Designing a nanobody against a Sycon ciliatum kinase

This site asks a binder to cover greasy and charged surface at once. Its helices expose leucine, isoleucine, valine and aromatic side chains beside acidic and basic groups, which are costly to bury without a partner. The target is the putative mitogen-activated protein kinase kinase kinase 7-like protein of Sycon ciliatum, and the binder is a 114-residue nanobody.

Target sequence: MTRGVGTLRWKSPESVRGEHYNEKADIYSYGVVLWEIFTRQTPYGHLKRETDVEKAIENGHQLPIPPAMPYDYRHLVEACLRPKAANRPCFSDILHDLEVQQVNA

Starting nanobody: QVQLVESGGGLVQAGGSLRLSCAASGSLSNPLMMGWYRQAPGKQRELVAAIVRNYPPSYADSVKGRFTLSRDNAKNTVYLQMNSLKPEDTAVYYCNVFAGSFYWGQGTQVTVSS

All structures and outcomes here come from computational prediction, and none has been confirmed by experiment. Numbering is sequential along each chain and follows no antibody scheme. Every mutation is in the binder, whose variable loops are CDR1, CDR2 and CDR3. Each mutant is made from, and compared with, the running best, initially the starting nanobody.

1. Problem: In CDR1, Asn30 rests on target Leu95, and Leu32 on target Tyr30, Phe91, Ile94 and Leu98. Make a call on asparagine 30 to tyrosine with leucine 32 to methionine: keep, cut, or indifferent? Solution: Cut; predicted binding is far worse. Both new residues retain the old contacts, the tyrosine adding a hydrogen bond to target Gln102 and the methionine reaching target Leu95. Binder Arg53 and Asn54 lose polar links to the same helix, but the contacts do not clearly explain so large a drop.

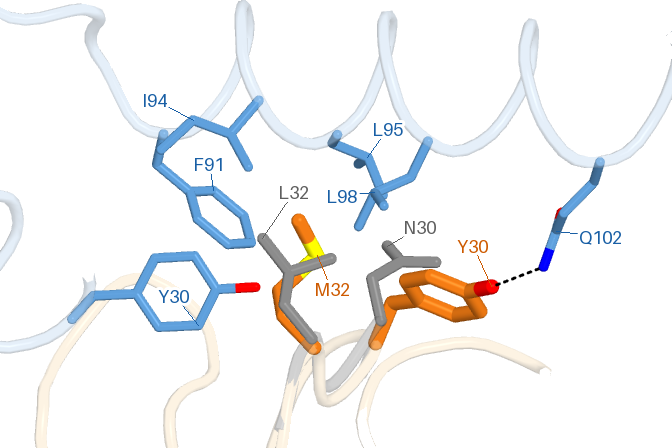
Leucine 32 to methionine and asparagine 30 to tyrosine, with old side chains gray, new ones orange, and target residues including Tyr30, Leu95 and Gln102 blue. Here and below, any dashes link polar atoms that lie close in one sampled model; the text follows the consensus of the predictions, so the two can differ.

2. Problem: Binder Leu32 sits among target Tyr30, Phe91, Ile94 and Leu98, while Tyr55 in CDR2 touches target Tyr73. Characterise the effect of leucine 32 to tryptophan with tyrosine 55 to glycine. Solution: Unfavourable: predicted binding suffers greatly. The tryptophan meets target Phe91, Ile94 and Leu95 but misses Tyr30 and Leu98, and the glycine has no stable contact. The nanobody shifts and sheds other packing, suggesting that the indole is too bulky here.

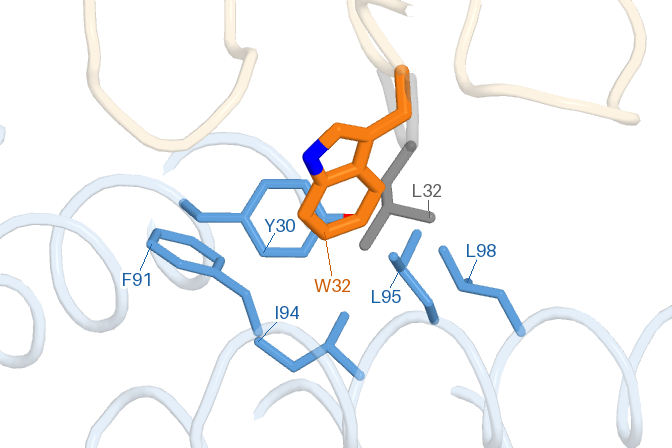
Leucine 32 to tryptophan, beside target Tyr30, Phe91, Ile94, Leu95 and Leu98.

3. Problem: Phe98 in CDR3 lies against target Asp26, Ile27 and Tyr30. Does phenylalanine 98 to histidine improve binding, or is it a liability? Solution: It is a predicted liability. Histidine stays against target Asp26 and Tyr30 and hydrogen bonds to the Asp26 backbone, but loses Ile27. The new bond probably cannot repay the loss of a larger, greasier ring.

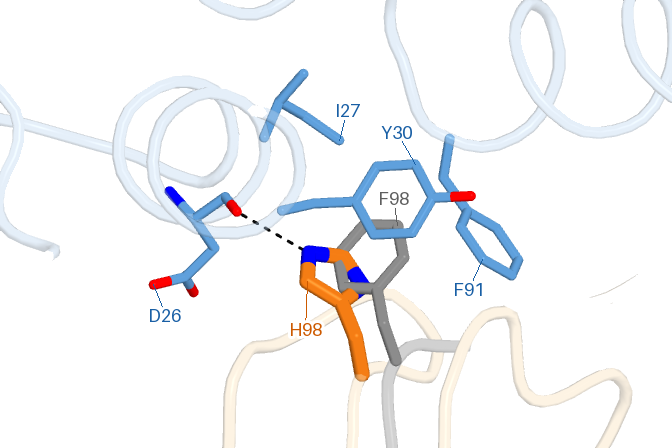
Phenylalanine 98 to histidine, beside target Asp26, Ile27, Tyr30 and Phe91.

4. Problem: Phe102 in CDR3 covers target Asp26, Ser29, Tyr30 and Val33, and its backbone hydrogen bonds to that aspartate. Make a call on phenylalanine 102 to methionine: keep, cut, or indifferent? Solution: Keep; predicted binding improves, and this mutant becomes the running best. Methionine retains all these contacts except target Val33, and binder Tyr37 gains packing and a hydrogen bond with target Trp10. A flexible, nonpolar chain may let the nanobody settle better than a rigid ring does.

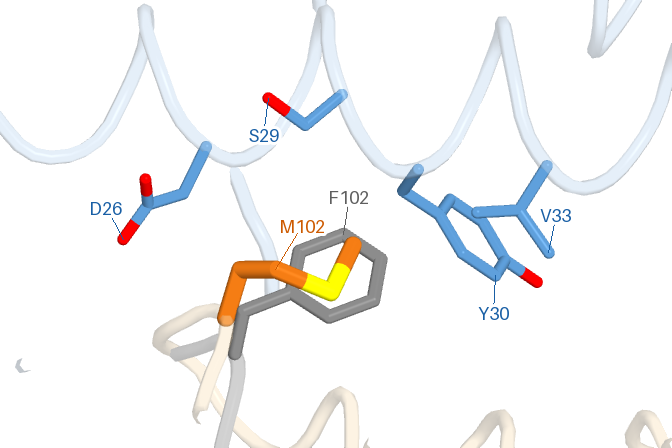
Phenylalanine 102 to methionine, beside target Asp26, Ser29, Tyr30 and Val33.

5. Problem: Met33 in CDR1 contacts target Tyr30 and Val33, while Ser101 in CDR3 only grazes target Asp26. Characterise the effect of methionine 33 to leucine with serine 101 to asparagine. Solution: Favourable: modelled binding improves, and both mutations join the running best. Leucine has the same partners, and asparagine merely brushes target Met1, Glu23 and Asp26. The contacts do not explain the gain or show which mutation supplies it.

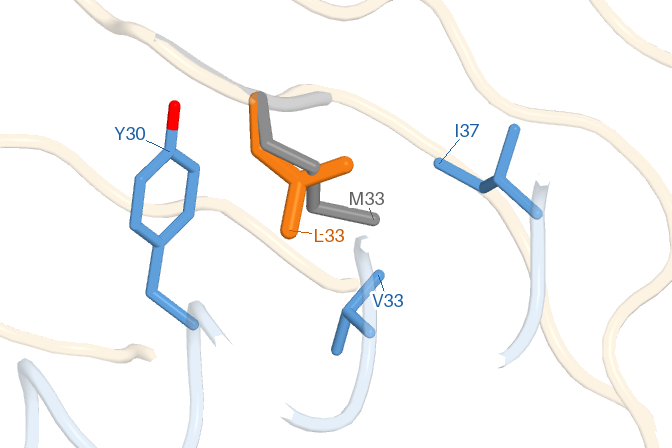
Methionine 33 to leucine, beside target Tyr30, Val33 and Ile37.

6. Problem: Binder Asn30 now touches target Phe91 and Leu95, and Val52 in CDR2 touches target Leu34. Does asparagine 30 to aspartate with valine 52 to proline improve binding, or is it a liability? Solution: Neither; the pair is predicted to be neutral and is not carried forward. Aspartate keeps target Leu95, and proline meets target Ile37 instead of Leu34, perhaps trading one nonpolar contact for its equal.

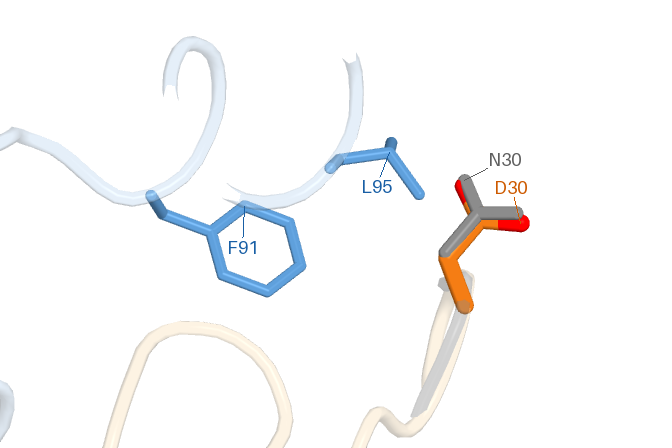
Asparagine 30 to aspartate, beside target Phe91 and Leu95.

7. Problem: Tyr59 in CDR2 hydrogen bonds through its backbone to target Arg40. Binder Met102 lies on target Asp26, Ser29 and Tyr30, with backbone bonds to target Met1 and Asp26. Make a call on tyrosine 59 to serine with methionine 102 to arginine: keep, cut, or indifferent? Solution: Cut; computed binding worsens sharply. Serine preserves its backbone bond, while arginine hydrogen bonds to target Ser29 but loses Tyr30 and Met1. A charge may be poorly suited to this partly nonpolar spot, although the lost tyrosine ring could also matter.

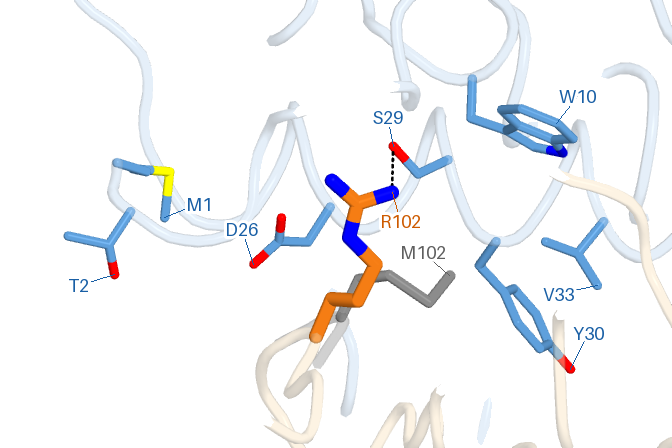
Methionine 102 to arginine, beside target residues including Asp26, Ser29 and Tyr30.

8. Problem: Ser29 in CDR1 skims target Phe91, and Arg53 in CDR2 touches target Leu98 and hydrogen bonds to target Gln102. Characterise the effect of serine 29 to phenylalanine with arginine 53 to tryptophan. Solution: Neutral: predicted binding is about the same, so the running best stands. Phenylalanine remains peripheral, while tryptophan spreads over target Leu95, Leu98, Glu99 and Gln102. Contacts lost by binder Asn54 and Tyr55 may offset that extra packing.

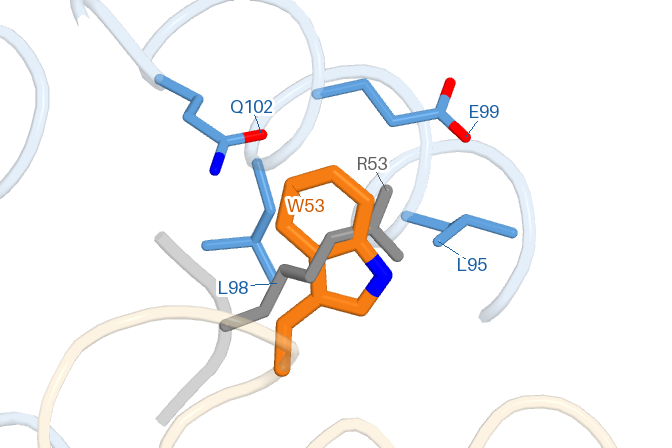
Arginine 53 to tryptophan, beside target Leu95, Leu98, Glu99 and Gln102.

9. Problem: Ser58 in CDR2 hardly reaches target Ile37 and Arg40, and binder Asn101 only brushes target Met1, Glu23 and Asp26. Does serine 58 to tyrosine with asparagine 101 to arginine improve binding, or is it a liability? Solution: It improves predicted binding, and both mutations enter the running best. Tyrosine lies against target Ile37 and Arg40, while arginine contacts target Glu23 and forms a salt bridge with target Asp26. The larger side chains plausibly close gaps, but this mutant cannot divide the credit.

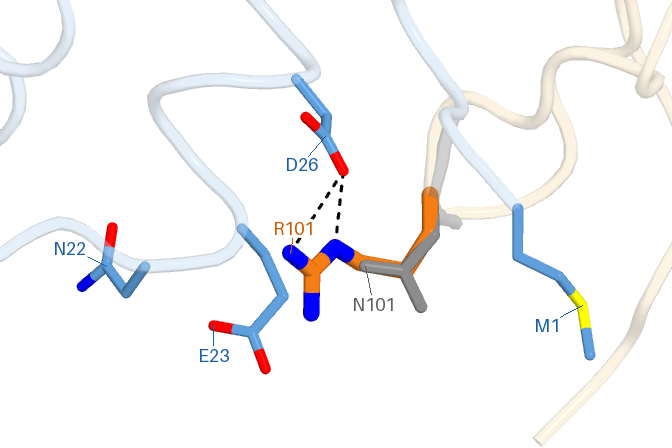
Asparagine 101 to arginine, beside target Met1, Asn22, Glu23 and Asp26.

10. Problem: Binder Leu33 covers target Tyr30 and Val33, and binder Met102 covers target Asp26, Ser29 and Tyr30. Make a call on leucine 33 to asparagine with methionine 102 to lysine: keep, cut, or indifferent? Solution: Cut; binding is expected to be far worse. The nanobody cannot be placed reliably, so there are no new contacts to read. Making two neighbours of target Tyr30 polar probably undermines the hydrophobic centre of the interface.

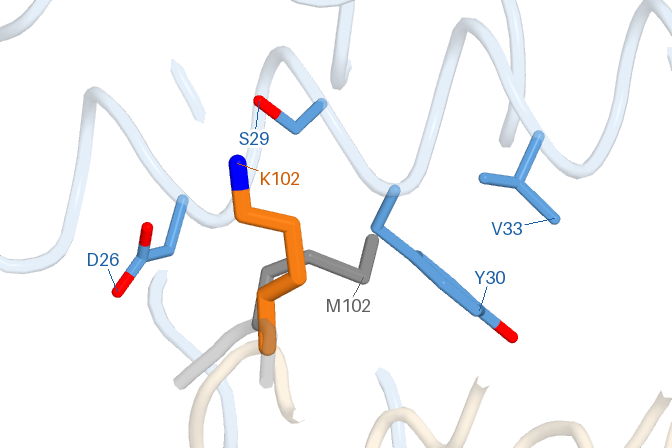
Methionine 102 to lysine, with target Asp26, Ser29, Tyr30 and Val33.

11. Problem: Binder Leu32 contacts target Tyr30, Phe91 and Leu98, while binder Arg101 engages target Glu23 and Asp26. Characterise the effect of leucine 32 to serine with arginine 101 to serine. Solution: Unfavourable: modelled binding suffers. Both serines make only glancing contact, and binder Arg53 and Asn54 no longer rest on target Leu98. An underfilled hydrophobic patch around binder position 32 is a likely cause, though the salt bridge disappears too.

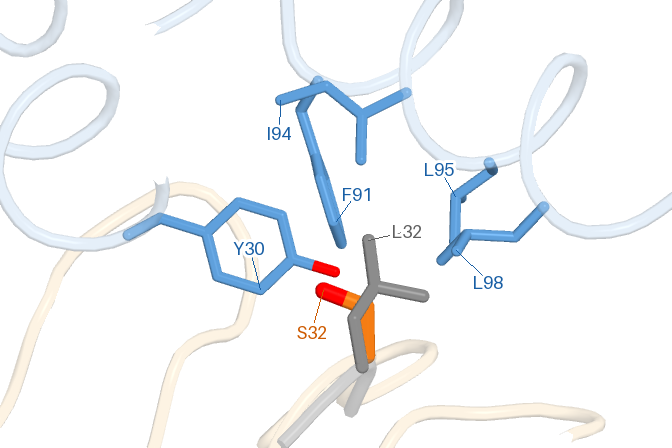
Leucine 32 to serine, beside target Tyr30, Phe91, Leu95 and Leu98.

12. Problem: Binder Tyr55 leans on target Tyr73. Does tyrosine 55 to asparagine improve binding, or is it a liability? Solution: Neither; the prediction is neutral, and the tyrosine stays. Asparagine finds no lasting partner, and binder Arg53 and Asn54 lose hydrogen bonds, so these contacts appear dispensable. This also points toward the tryptophan as the trouble in mutant 2, although glycine could have its own cost.

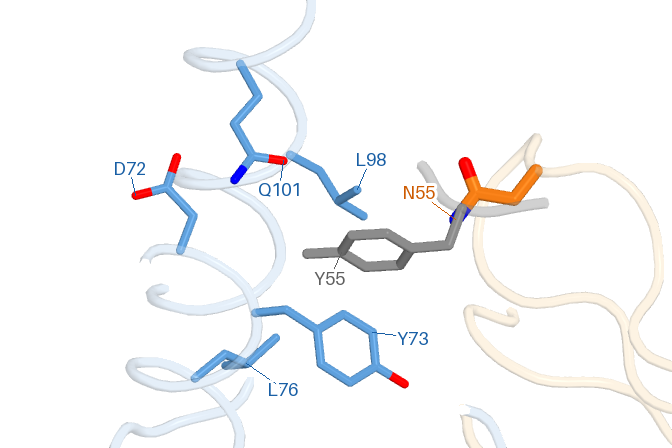
Tyrosine 55 to asparagine, beside target residues including Asp72, Tyr73 and Leu76.

13. Problem: Binder Arg101 touches target Glu23 and pairs its charge with target Asp26. Make a call on arginine 101 to glutamine: keep, cut, or indifferent? Solution: Indifferent; predicted binding is flat, and the running best retains arginine. Glutamine only grazes target Asp26. The salt bridge seems to add little, perhaps because water competes for both charges, which makes binder Tyr58 the likelier source of the gain in mutant 9.

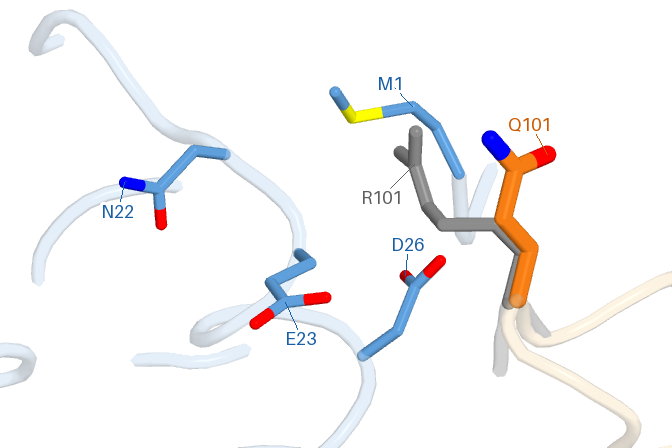
Arginine 101 to glutamine, beside target Met1, Asn22, Glu23 and Asp26.

14. Problem: Binder Asn30 rests on target Phe91 and Leu95, and binder Arg101 meets target Glu23 and Asp26. Characterise the effect of asparagine 30 to tyrosine with arginine 101 to aspartate. Solution: Unfavourable: computed binding suffers. The tyrosine keeps only target Leu95, and the aspartate puts a negative charge near target Asp26. Repulsion is a reasonable explanation, but the same tyrosine appears in mutant 1 and may share the blame.

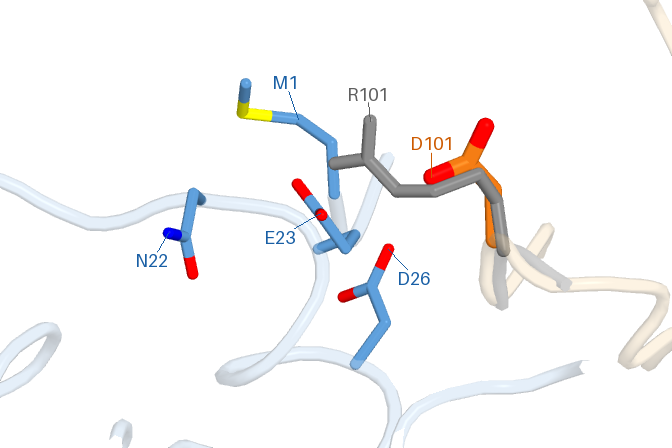
Arginine 101 to aspartate, beside target Met1, Asn22, Glu23 and Asp26.

15. Problem: Binder Leu33 contacts target Tyr30 and Val33, while Gly100 in CDR3 skims target Glu23, Asp26 and Phe91. Does leucine 33 to valine with glycine 100 to alanine improve binding, or is it a liability? Solution: Neither; it is neutral in the model and is not adopted. Valine keeps both partners, and alanine reaches target Phe91. Binder position 33 seems to tolerate a smaller nonpolar side chain, unless the alanine is compensating.

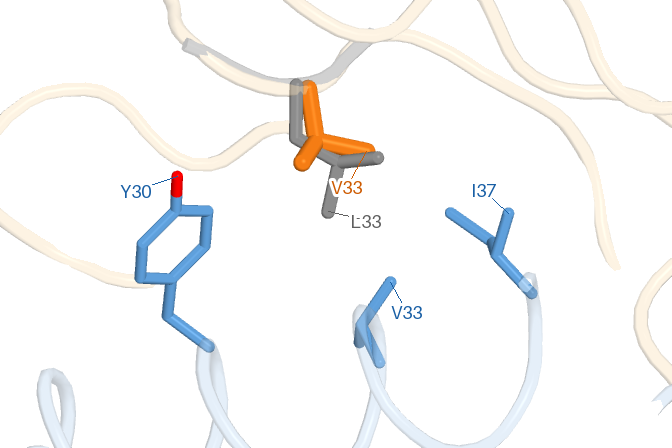
Leucine 33 to valine, beside target Tyr30, Val33 and Ile37.

16. Problem: Binder Ser29 scarcely meets target Phe91, and Ala50 in CDR2 just brushes target Ile37. Make a call on serine 29 to tyrosine with alanine 50 to leucine: keep, cut, or indifferent? Solution: Cut; predicted binding worsens. The tyrosine makes little contact, and leucine presses on target Ile37, while binder Arg53 loses target Leu98 and Gln102. Added bulk may displace CDR2, but the contacts leave the cause uncertain.

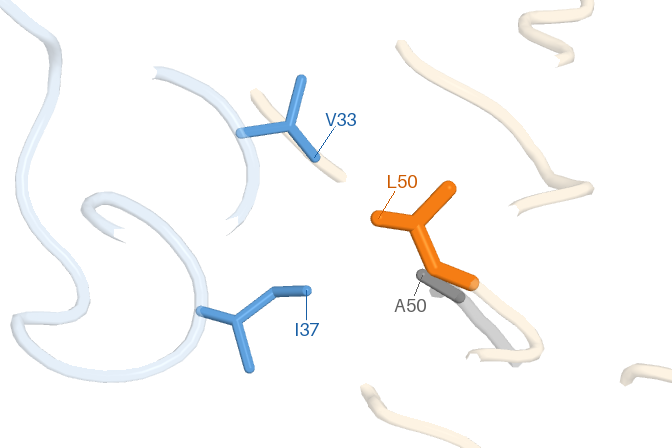
Alanine 50 to leucine, beside target Val33 and Ile37.

17. Problem: Binder Ser29 grazes target Phe91, and binder Tyr58 lies across target Ile37 and Arg40. Characterise the effect of serine 29 to alanine with tyrosine 58 to leucine. Solution: Unfavourable: binding is expected to suffer. Both residues keep the same neighbours, though binder Tyr37 loses its hydrogen bond to target Trp10. A flat ring may cover the target's isoleucine and arginine better than leucine can, but neither mutation is tested alone.

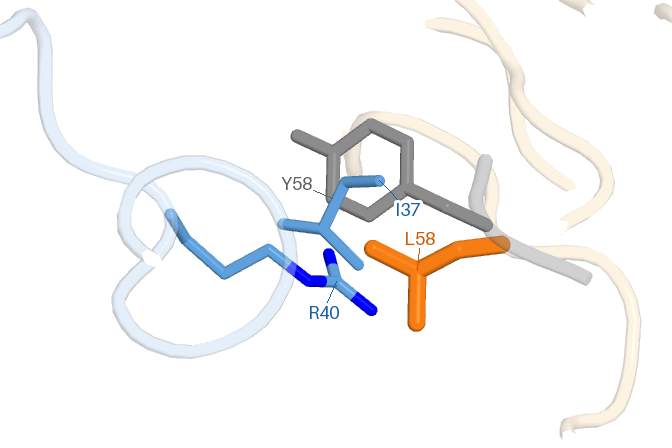
Tyrosine 58 to leucine, beside target Ile37 and Arg40.

18. Problem: Binder Tyr55 touches target Tyr73, and binder Arg101 engages target Glu23 and Asp26. Does tyrosine 55 to arginine with arginine 101 to leucine improve binding, or is it a liability? Solution: Neither; predicted binding holds level, and the running best is unchanged. The new arginine still meets target Tyr73, and leucine keeps target Glu23 without the salt bridge. Both positions again appear permissive.

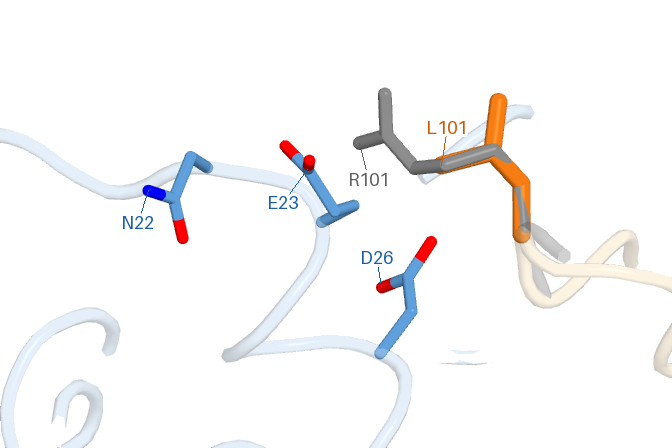
Arginine 101 to leucine, beside target Asn22, Glu23 and Asp26.

19. Problem: Binder Ser29 skims target Phe91, and binder Leu32 nestles among target Tyr30, Phe91 and Leu98. Make a call on serine 29 to tyrosine with leucine 32 to tyrosine: keep, cut, or indifferent? Solution: Cut; modelled binding worsens. Binder Tyr29 has no stable partner, and binder Tyr32 exchanges target Tyr30 for Leu95. Binder Asn30 and Arg53 also lose packing, which suggests that the ring at position 32 crowds this patch.

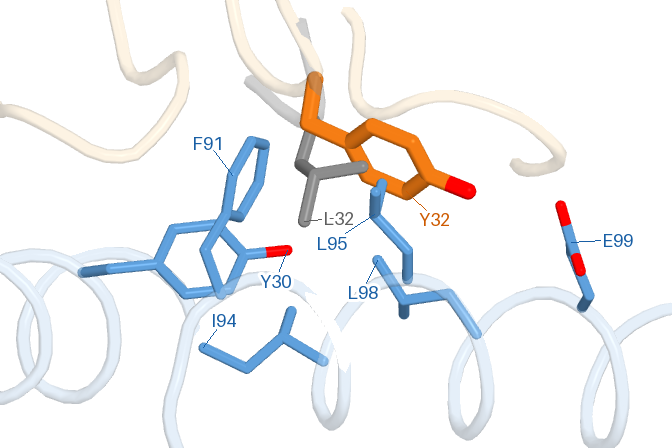
Leucine 32 to tyrosine, beside target residues including Tyr30, Phe91, Leu95 and Leu98.

The best design overall is mutant 9, which has a confidently modelled interface and is predicted to bind far better than the start. It carries methionine 33 to leucine, serine 58 to tyrosine, serine 101 to arginine (by way of asparagine) and phenylalanine 102 to methionine.

Final nanobody: QVQLVESGGGLVQAGGSLRLSCAASGSLSNPLLMGWYRQAPGKQRELVAAIVRNYPPYYADSVKGRFTLSRDNAKNTVYLQMNSLKPEDTAVYYCNVFAGRMYWGQGTQVTVSS

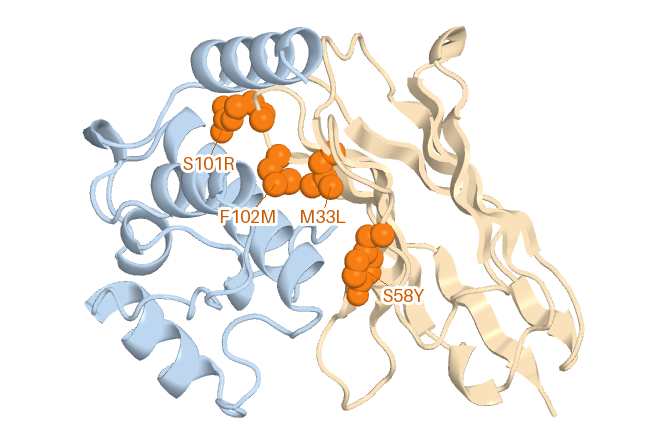
The whole final complex, with the target pale blue, the binder pale orange and side chains that differ from the start as orange spheres.

The predictions favour a well-fitted nonpolar cluster around target Tyr30, built from binder positions 32, 33, 98 and 102. Single mutations give the clearest evidence: phenylalanine is preferred to histidine at 98, and methionine to phenylalanine at 102. Position 33 suits leucine and appears to accept valine. Position 32 favours leucine, since mutants with methionine, tryptophan, serine or tyrosine all fare worse, though each carries a second mutation.

Around that cluster, the predictions favour tyrosine at binder position 58, against target Ile37 and Arg40. Binder framework residues Tyr37, Arg45, Leu47 and Trp104 together cover target Trp10, Glu36 and Ile37, but their preferences are untested. Binder positions 55 and 101 allow more variety, and the salt bridge from 101 appears optional.

With the caution due to paired mutations, the predictions argue against very small or aromatic side chains at binder position 32, polar or positively charged replacements at 33 and 102, a negative charge beside target Asp26, and possibly extra bulk at binder positions 30 and 50. They favour preserving the fit of the hydrophobic centre over simply adding contacts.